A surface that mixes nonpolar side chains with acidic groups and loop backbone poses a chemical problem: a binder must cover the greasy parts without depriving the polar ones of partners. The target here, a chromo domain-containing protein from Phytophthora, presented such a surface to a 68-residue minibinder with two helices. All structures and changes in binding were predicted by computation, and none was confirmed by measurement.

Target sequence: MHKRVQVARSEQTKQNQKTQRLARVANFDVGDYVLRSRVDQKHNDKLLVTWIGPYQIVGADEHSFRVQHLVTGAESDVHASRLKFYADASFEVTEEIREHVAAQGIVLTVAELKEHRWNSAKRCYEILVGWKGLEPIEDSWESLSSLYKDIPVMVRQYVAATSKVQLHVTLEQL

Starting binder: SADEERMKLLVIRRFELLQAIKAVLGYVQQNGLGPDDPRYRRAMRRYRRLRRELVEVVEEFREVKARQ

Co-folded model of the target and the binder:
């Protein structure tokens, strides 16, 4: 009964579970670590969404999940739309920081694209990113595809200044 | 189990570190601090310490999880 709300998504996710957990697919199971949203409103200001937790899913109902706060032990029922995955073993630290601060309304701004490389393990091009307000020691290698989604103009300018033909070809295929 | 309890502690610490990192980066962004400002240098030292500990927590979580 509790699985009817999740049947279509759950069936697809269970078949692809090993691969899609690396891709962060939103399909929750008992035992998963999650954060929940809290919508805050201040007078005529915009709605403010805050992610709170951490929780673990301890039960599932037709339209909601029972979550238990890991520190306080408090349990509550939360609609799936108010949850997101947290603390996946596959997350890269830089990616996790960027996602967390973006979800909390803080945006890390790219100051400069510095270098590029081929990552044979991930089979993708990466660009060394300098972050506005951070020192060069905090530069990080970010995937070309992820950067192109976020800052397409800057990525196109960087690629245009390079003579690397394969990088141009890869960008056109995105 | 002991591994399950350790994983929960690591998940809790991971969230605490992310919140602290958010606070430091937010402070830098909200005040428009740049590398020439002493406040920026102090904030970035704190950020680097927090990030290093976060790496250690994530690595330990992976090790404990792999024993499952």
């Amino acid at each position: 009964m509790h699985k009817r709300v999740q049947v279509a998504r759950s069936e697809q996710t269970k078949q692809n579970q090993k691969t899609q957990r690396l891709a962060r697919v939103a399909n929750f199971d008992v035992g998963d670590y999650v954060l929940r949203s809290r919508v805050d409103q201040k007078h005529n200001d915009k709605l403010l969404v805050t992610w709170i937790g951490p929780y673990q899913i301890v039960g599932a109902d037709e339209h909601s999940f029972r979550v238990q706060h890991l520190v306080t032990g408090a349990e509550s029922d939360v609609h799936a739309s108010r949850l997101k995955f947290y603390a996946d073993a596959s997350f890269e630290v830089t990616e996790e920081i960027r996602e967390h601060v973006a979800a909390q309304g803080i945006v890390l701004t790219v100051a400069e694209l510095k270098e590029h490389r081929w990552n044979s393990a991930k089979r993708c091009y990466e660009i060394l990113v300098g972050w506005k307000g951070l020192e060069p020691i905090e530069d990080s290698w970010e995937s070309l595809s992820s950067l192109y989604k976020d800052i397409p103009v800057m990525v196109r300018q960087y690629v245009a200044a390079t003579s690397k033909v394969q990088l141009h070809v890869t960008l056109e295929q995105l | 189990s002991a591994d399950e309890e350790r994983m929960k502690l690591l998940v809790i610490r991971r969230f605490e570190l992310l919140q602290a990192i958010k606070a430091v980066l937010g402070y830098v962004q909200q005040n428009g601090l740049g590398p020439d400002d002493p406040r920026y240098r102090r904030a970035m030292r704190r950020y680097r310490r927090l990030r290093r500990e976060l790496v250690e927590v994530v690595e330990e979580f992976r090790e404990v999880k792999a024993r499952q």

Each trial made substitutions in the template, meaning the best design up to that point, and was compared with it.

## Trial 1: K8S and R41N

In the binder's first helix, K8 lay against target L70; in its second, R41 had no steady partner. The K8S/R41N variant showed poorer predicted binding and was set aside. It could not be placed reliably on the target. Serine may have been too short to cover L70, although R41N could also have contributed.

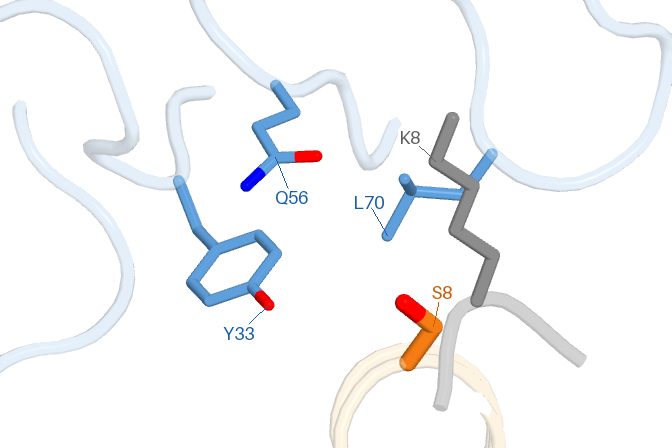
Close-up of K8S, with the old side chain gray, the new one orange and target residues Y33, Q56 and L70 blue. These views use one predicted model apiece and draw its polar contacts as dashes; the text follows the consensus of the predictions, so the two can differ.

## Trial 2: L25F and Y47F

Binder L25 grazed target I97, V101 and L134, while binder Y47 rested on target E138. The variant was expected to bind about as well as the template, which was retained. Both phenylalanines met target L134, and F47 still reached E138, suggesting that the tyrosine hydroxyl had contributed little in this template.

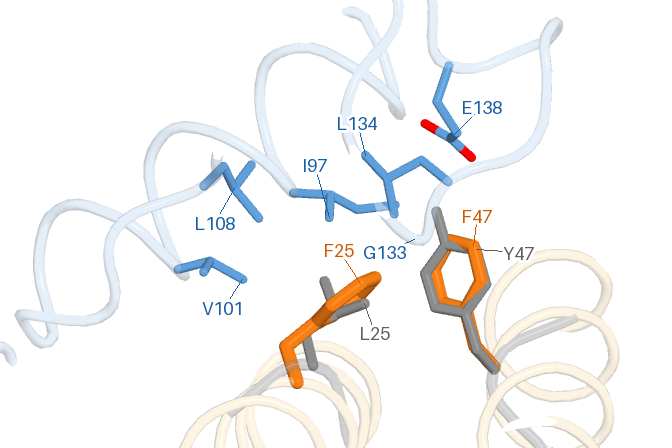
L25F and Y47F with target I97, V101, L134 and E138.

## Trial 3: F61M and R62K

Late in the second helix, binder F61 covered target Y33 and A89, and binder R62 hydrogen-bonded to the target backbone at A89 and F91. The modelled interface after F61M/R62K was about as stable as before, so the template stood. M61 only brushed target A87, and K62 had no steady partner. Binder M7 now met target Y33, perhaps compensating in part.

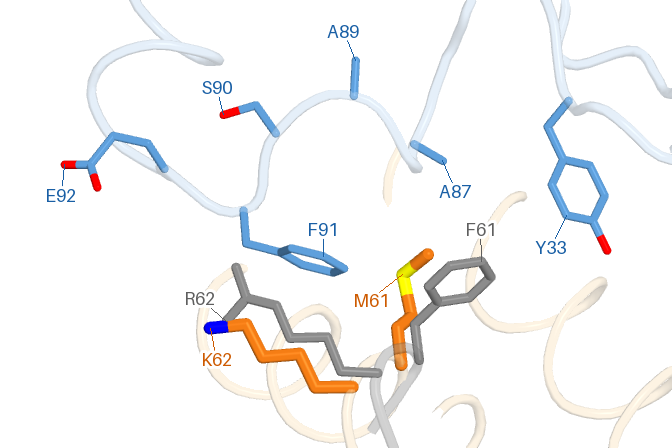
F61M and R62K with target Y33, A87, A89 and F91.

## Trial 4: R14N and F15E

Binder R14 lay along target Y86 and A87, bonded to the D88 backbone and formed a salt bridge with E96. Binder F15 nestled among target L35, G53, P54 and Y86. Predicted recognition was poorer than in the template, and the variant was dropped. No dependable binding geometry emerged. Asparagine cannot form a salt bridge, and glutamate would bring charge into a largely nonpolar patch; either might explain the loss.

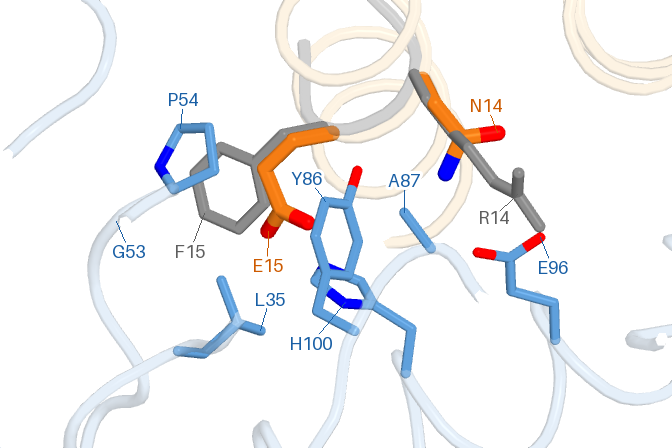
R14N and F15E, laid onto the earlier design's pose, with target L35, P54, Y86 and E96.

## Trial 5: V11M and L18R

Binder V11 was surrounded by target Y33, P54, L70, Y86 and A87, and binder L18 by target Y86, E96, I97 and H100. The predicted interaction suffered greatly, and neither substitution was kept. The variant's position on the target was uncertain. Both replacements were longer and may have crowded these enclosed sites.

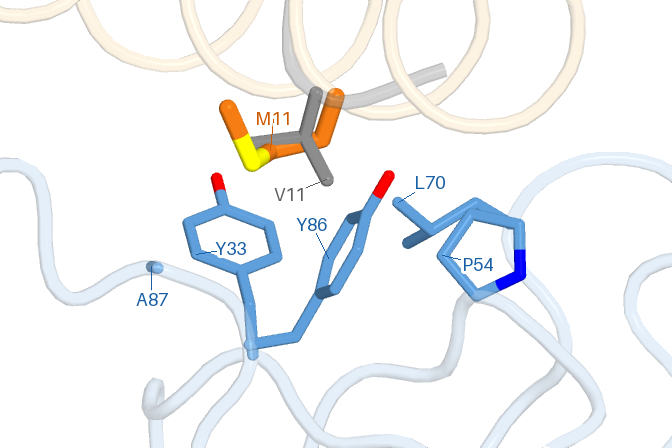
V11M with target Y33, P54, L70, Y86 and A87.

## Trial 6: F15V and R62K

The ring of binder F15 lay by target L35 and P54, and binder R62 held the target backbone at A89 and F91. The variant showed poorer predicted binding and was discarded. It had no well-defined placement. Because R62K had been tolerated in trial 3, F15V was the likelier cause: valine is nonpolar but cannot span the same surface as a ring.

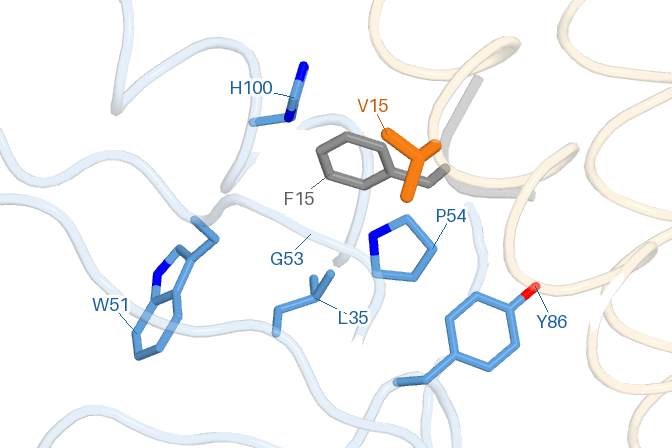
F15V with target L35, G53, P54 and Y86.

## Trial 7: Q29N and Y40H

Binder Q29 skimmed target I106 and V107, and binder Y40 hydrogen-bonded to the backbone of target G133. The variant was expected to bind about as tightly as the template, which stayed. N29 kept the light contacts, while H40 merely brushed G133. The lost hydrogen bond was apparently dispensable.

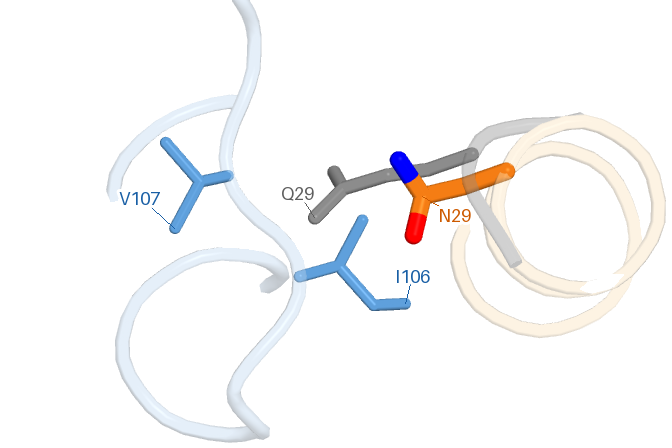
Q29N with target I106 and V107.

## Trial 8: F15I and L18W

Binder F15 and L18 both leaned on target Y86, with F15 also meeting P54 and L18 meeting I97 and H100. The modelled interface after F15I/L18W was far less stable, and the template was unchanged. No trustworthy arrangement was found. Isoleucine may have underfilled one site while tryptophan overfilled the other.

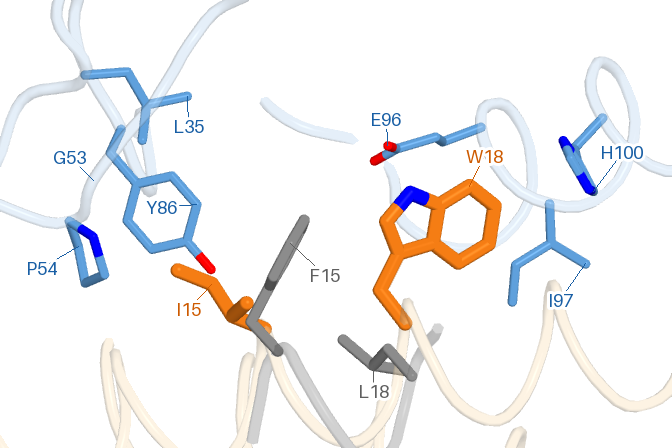
F15I and L18W with target P54, Y86, E96, I97 and H100.

## Trial 9: Q29G and R48K

Binder Q29 lightly met target I106 and V107, and binder R48 formed a salt bridge with target E135. Predicted recognition was poorer than in the template, so neither change was adopted. K48 touched E135 without the salt bridge, and G29 only grazed I106. Binder K22 gained a salt bridge with target E96, but hydrogen bonds to target H100 and Q104 disappeared. Lysine may have paired less well than arginine, or glycine may have loosened the first helix.

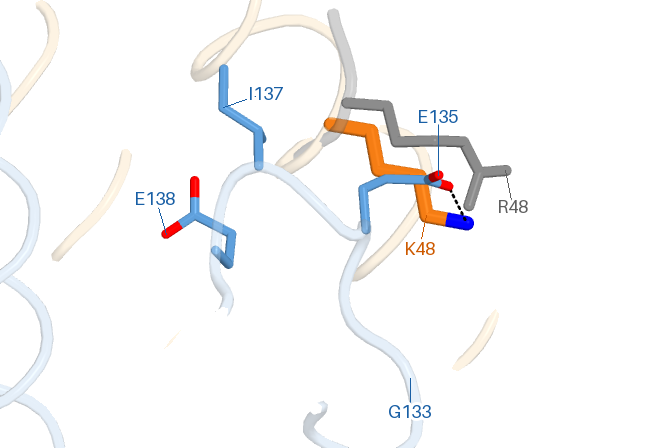
R48K with target G133, E135, I137 and E138.

## Trial 10: F15Q and R51H

Binder F15 covered the target patch around P54. Binder R51 stretched across target V93 and I97 and hydrogen-bonded to T94. The computed interaction suffered badly, and the variant was rejected. Its placement was unreliable. Glutamine offered no aromatic face and histidine lacked arginine's reach, so both were plausible causes.

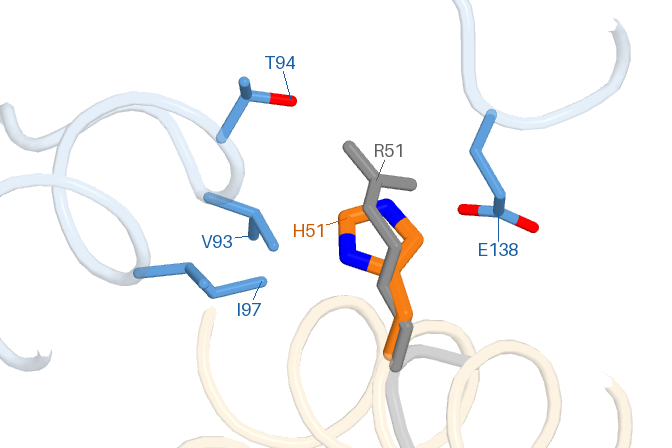
R51H, laid onto the earlier design's pose, with target V93, T94, I97 and E138.

## Trial 11: F15Y and L18N

Binder F15 sat against target L35, G53, P54 and Y86, and binder L18 against target Y86, E96, I97 and H100. The variant showed better predicted binding and became the template. Y15 kept the ring's contacts, reached target I52 and added a hydrogen bond to the G53 backbone. N18 hydrogen-bonded to target Y86 and E96. Satisfying these polar groups while preserving the ring probably outweighed the loss of bonds to target H100 and Q104, although neither substitution was tested alone.

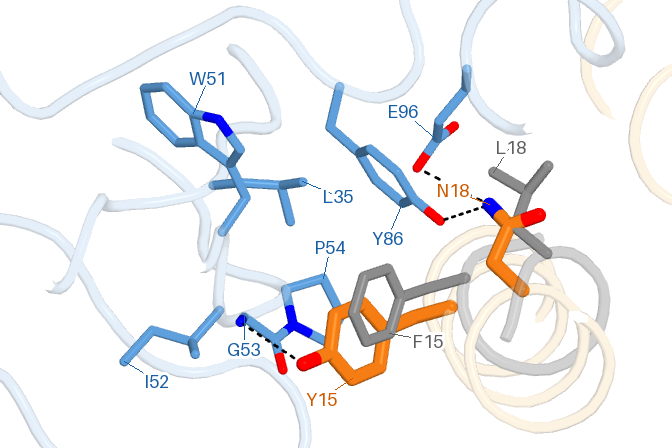
F15Y and L18N with target I52, G53, P54, Y86 and E96.

## Trial 12: G26F and R62I

Binder G26 lay just within reach of target I106, and binder R62 bonded to the target backbone at A89 and F91. The variant was expected to bind about as well as the template and did not replace it. F26 only skimmed target Q104, while I62 rested on A89 without hydrogen bonds. As in trial 3, the arginine's bonds seemed expendable.

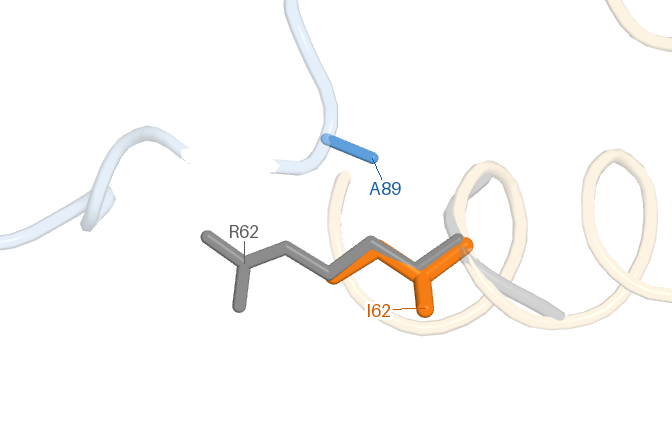
R62I with target A89, the old binder laid onto the new pose.

## Trial 13: N18K and R51Q

Binder N18 hydrogen-bonded to target Y86 and E96. Binder R51 bonded to target T94 and, in this template, formed a salt bridge with E138. The modelled interface after N18K/R51Q was much less stable, and the template was kept. K18 formed a salt bridge with E96 but lost Y86, while Q51 met target I97 in place of its polar partners. The new ion pair evidently could not make up for what was surrendered.

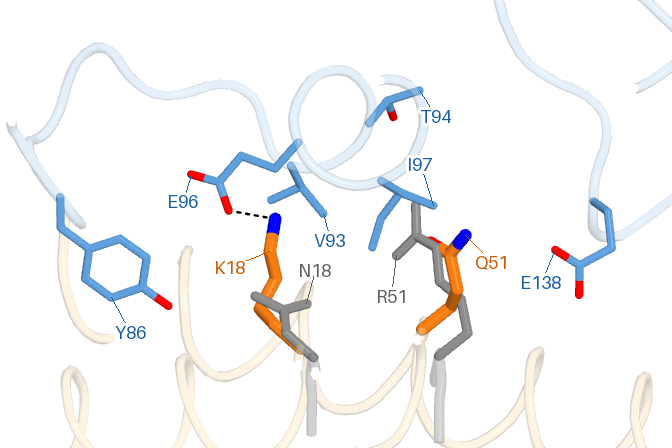
N18K and R51Q with target Y86, T94, E96, I97 and E138.

## Trial 14: L25I and K65I

Binder L25 made glancing contact with target I97, V101 and I106, and binder K65 had no steady partner. Predicted recognition improved over the template, and both substitutions were carried forward. I25 settled against V101, and I65 brushed target A89. Binder N18 also gained contact with target H100, and binder K22 with target Q104. The first helix may have seated more closely, but the credit could not be divided between the isoleucines.

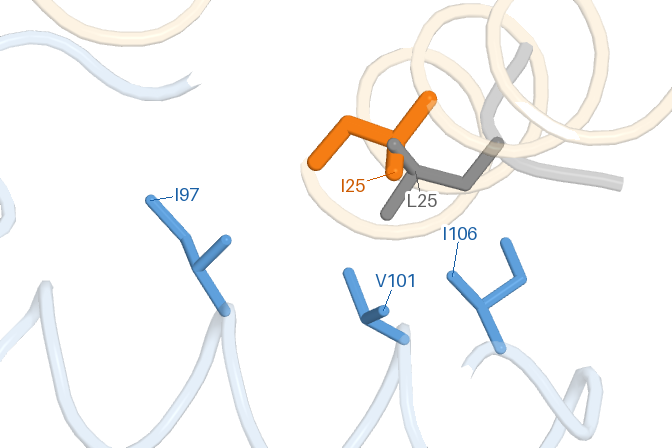
L25I with target I97, V101 and I106.

## Trial 15: K22I and G26Q

Binder K22 lay against target H100 and Q104, and binder G26 scarcely reached target I106. The predicted interaction benefited, and this variant became the template. I22 kept the lysine's partners and added V101 and I106, which Q26 also met. Binder Q19 regained a hydrogen bond to H100, though binder N18 lost its bond to target Y86 and binder I25 left V101. Better nonpolar coverage probably helped, as may replacing a flexible glycine within a helix.

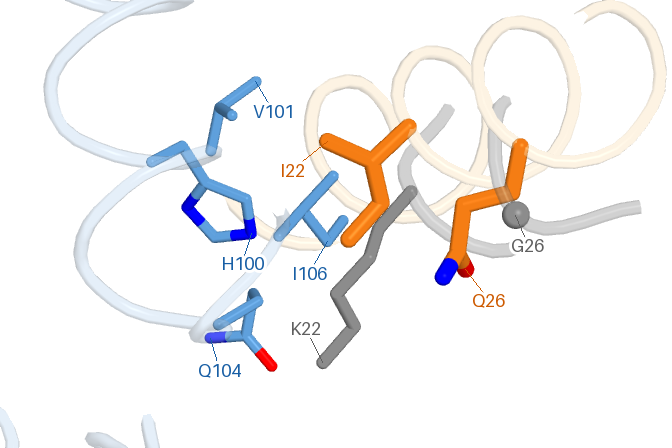
K22I and G26Q with target H100, V101, Q104 and I106.

## Trial 16: R62Y and I65L

Binder R62 bonded to the target backbone at A89 and F91, and binder I65 grazed A89. The variant showed poorer predicted binding and was not adopted. Y62 hydrogen-bonded to the target backbone at D88, A89 and S90 and lay along that loop, while L65 brushed target Q6. These seemingly favorable contacts did not explain the decline.

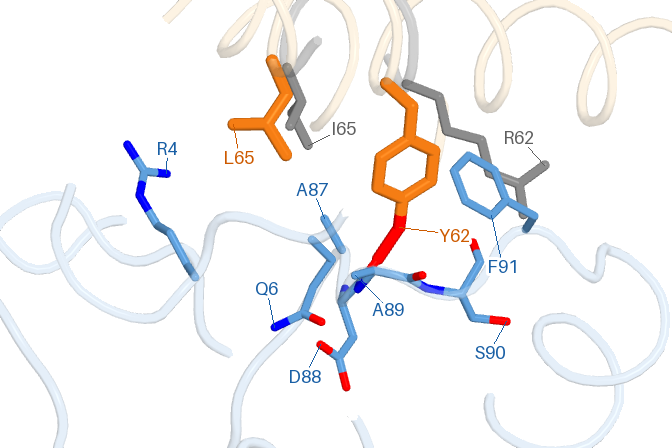
R62Y and I65L with target Q6, D88, A89, S90 and F91.

## Trial 17: I22W and R48L

Binder I22 fitted among target H100, V101, Q104 and I106, and binder R48 paired with target E135. The variant was expected to bind less tightly than the template, which remained. The binder shifted on the target, leaving W22 against H100 alone and L48 against target W131. Tryptophan may have been too bulky, and leucine could not sustain the salt bridge.

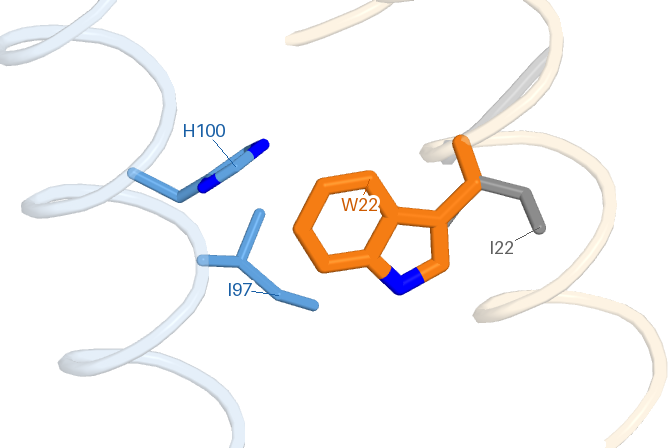
I22W with target I97 and H100, the old binder laid onto the new pose.

## Trial 18: R14M and I21P

Binder R14 bonded to the target backbone at A87 and D88 and paired with E96, while binder I21 covered target I97. The modelled interface after R14M/I21P was far less stable, and the variant was discarded. M14 met target A87 and F91 without polar bonds, and P21 hardly reached I97. Proline probably distorted the helix as well, since several neighboring contacts vanished.

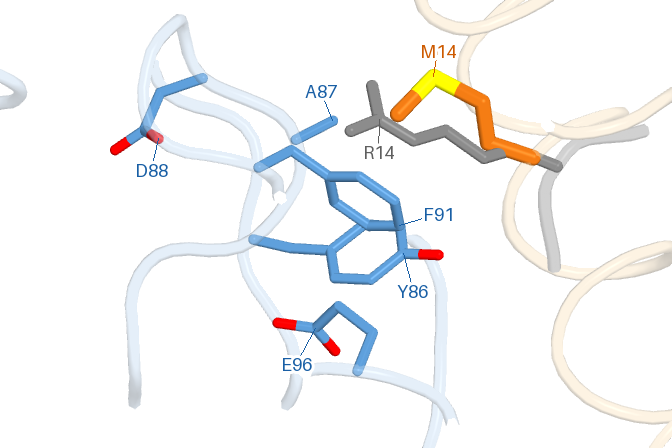
R14M with target A87, D88, F91 and E96.

## What the target asked of a binder

The best design came from trial 15 and carried F15Y, L18N, K22I, L25I, G26Q and K65I. Its interface was modelled with confidence, and its predicted binding was far better than that of the starting design.

Final binder: SADEERMKLLVIRRYELNQAIIAVIQYVQQNGLGPDDPRYRRAMRRYRRLRRELVEVVEEFREVIARQ

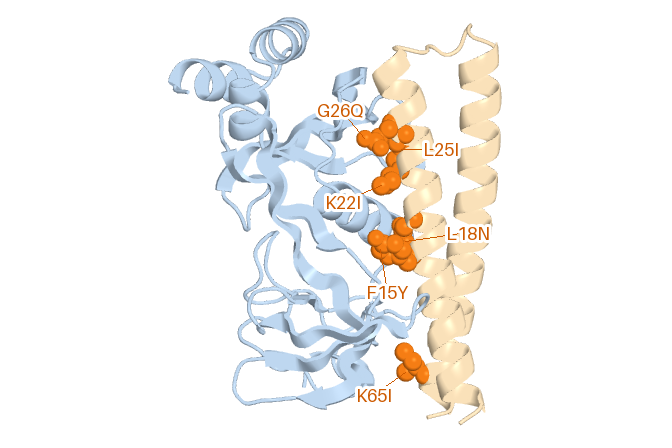
The final complex, with the target pale blue, the binder pale orange and side chains that differ from the start shown as orange spheres.

Because substitutions came in pairs, preferences at single positions remained inferences. The predictions favored a first helix with an aromatic ring at binder position 15, against target L35, P54 and Y86, and a compact valine at 11 beside it. Position 18 accommodated leucine or asparagine, the latter bonding to target E96. Branched nonpolar residues suited binder positions 21, 22 and 25, facing target I97, V101, I106 and L134, with glutamine at 26 alongside.

Around this core, the predictions favored arginine at binder positions 14, 48 and 51, paired with target E96, E135 and E138 respectively. Binder positions 40, 61 and 62 were more forgiving, although additional hydrogen bonds at 62 brought no predicted gain. The changes to avoid were losing the ring at 15, replacing those three arginines, placing long or bulky side chains at 11 or 18 or tryptophan at 22, and putting proline within the first helix.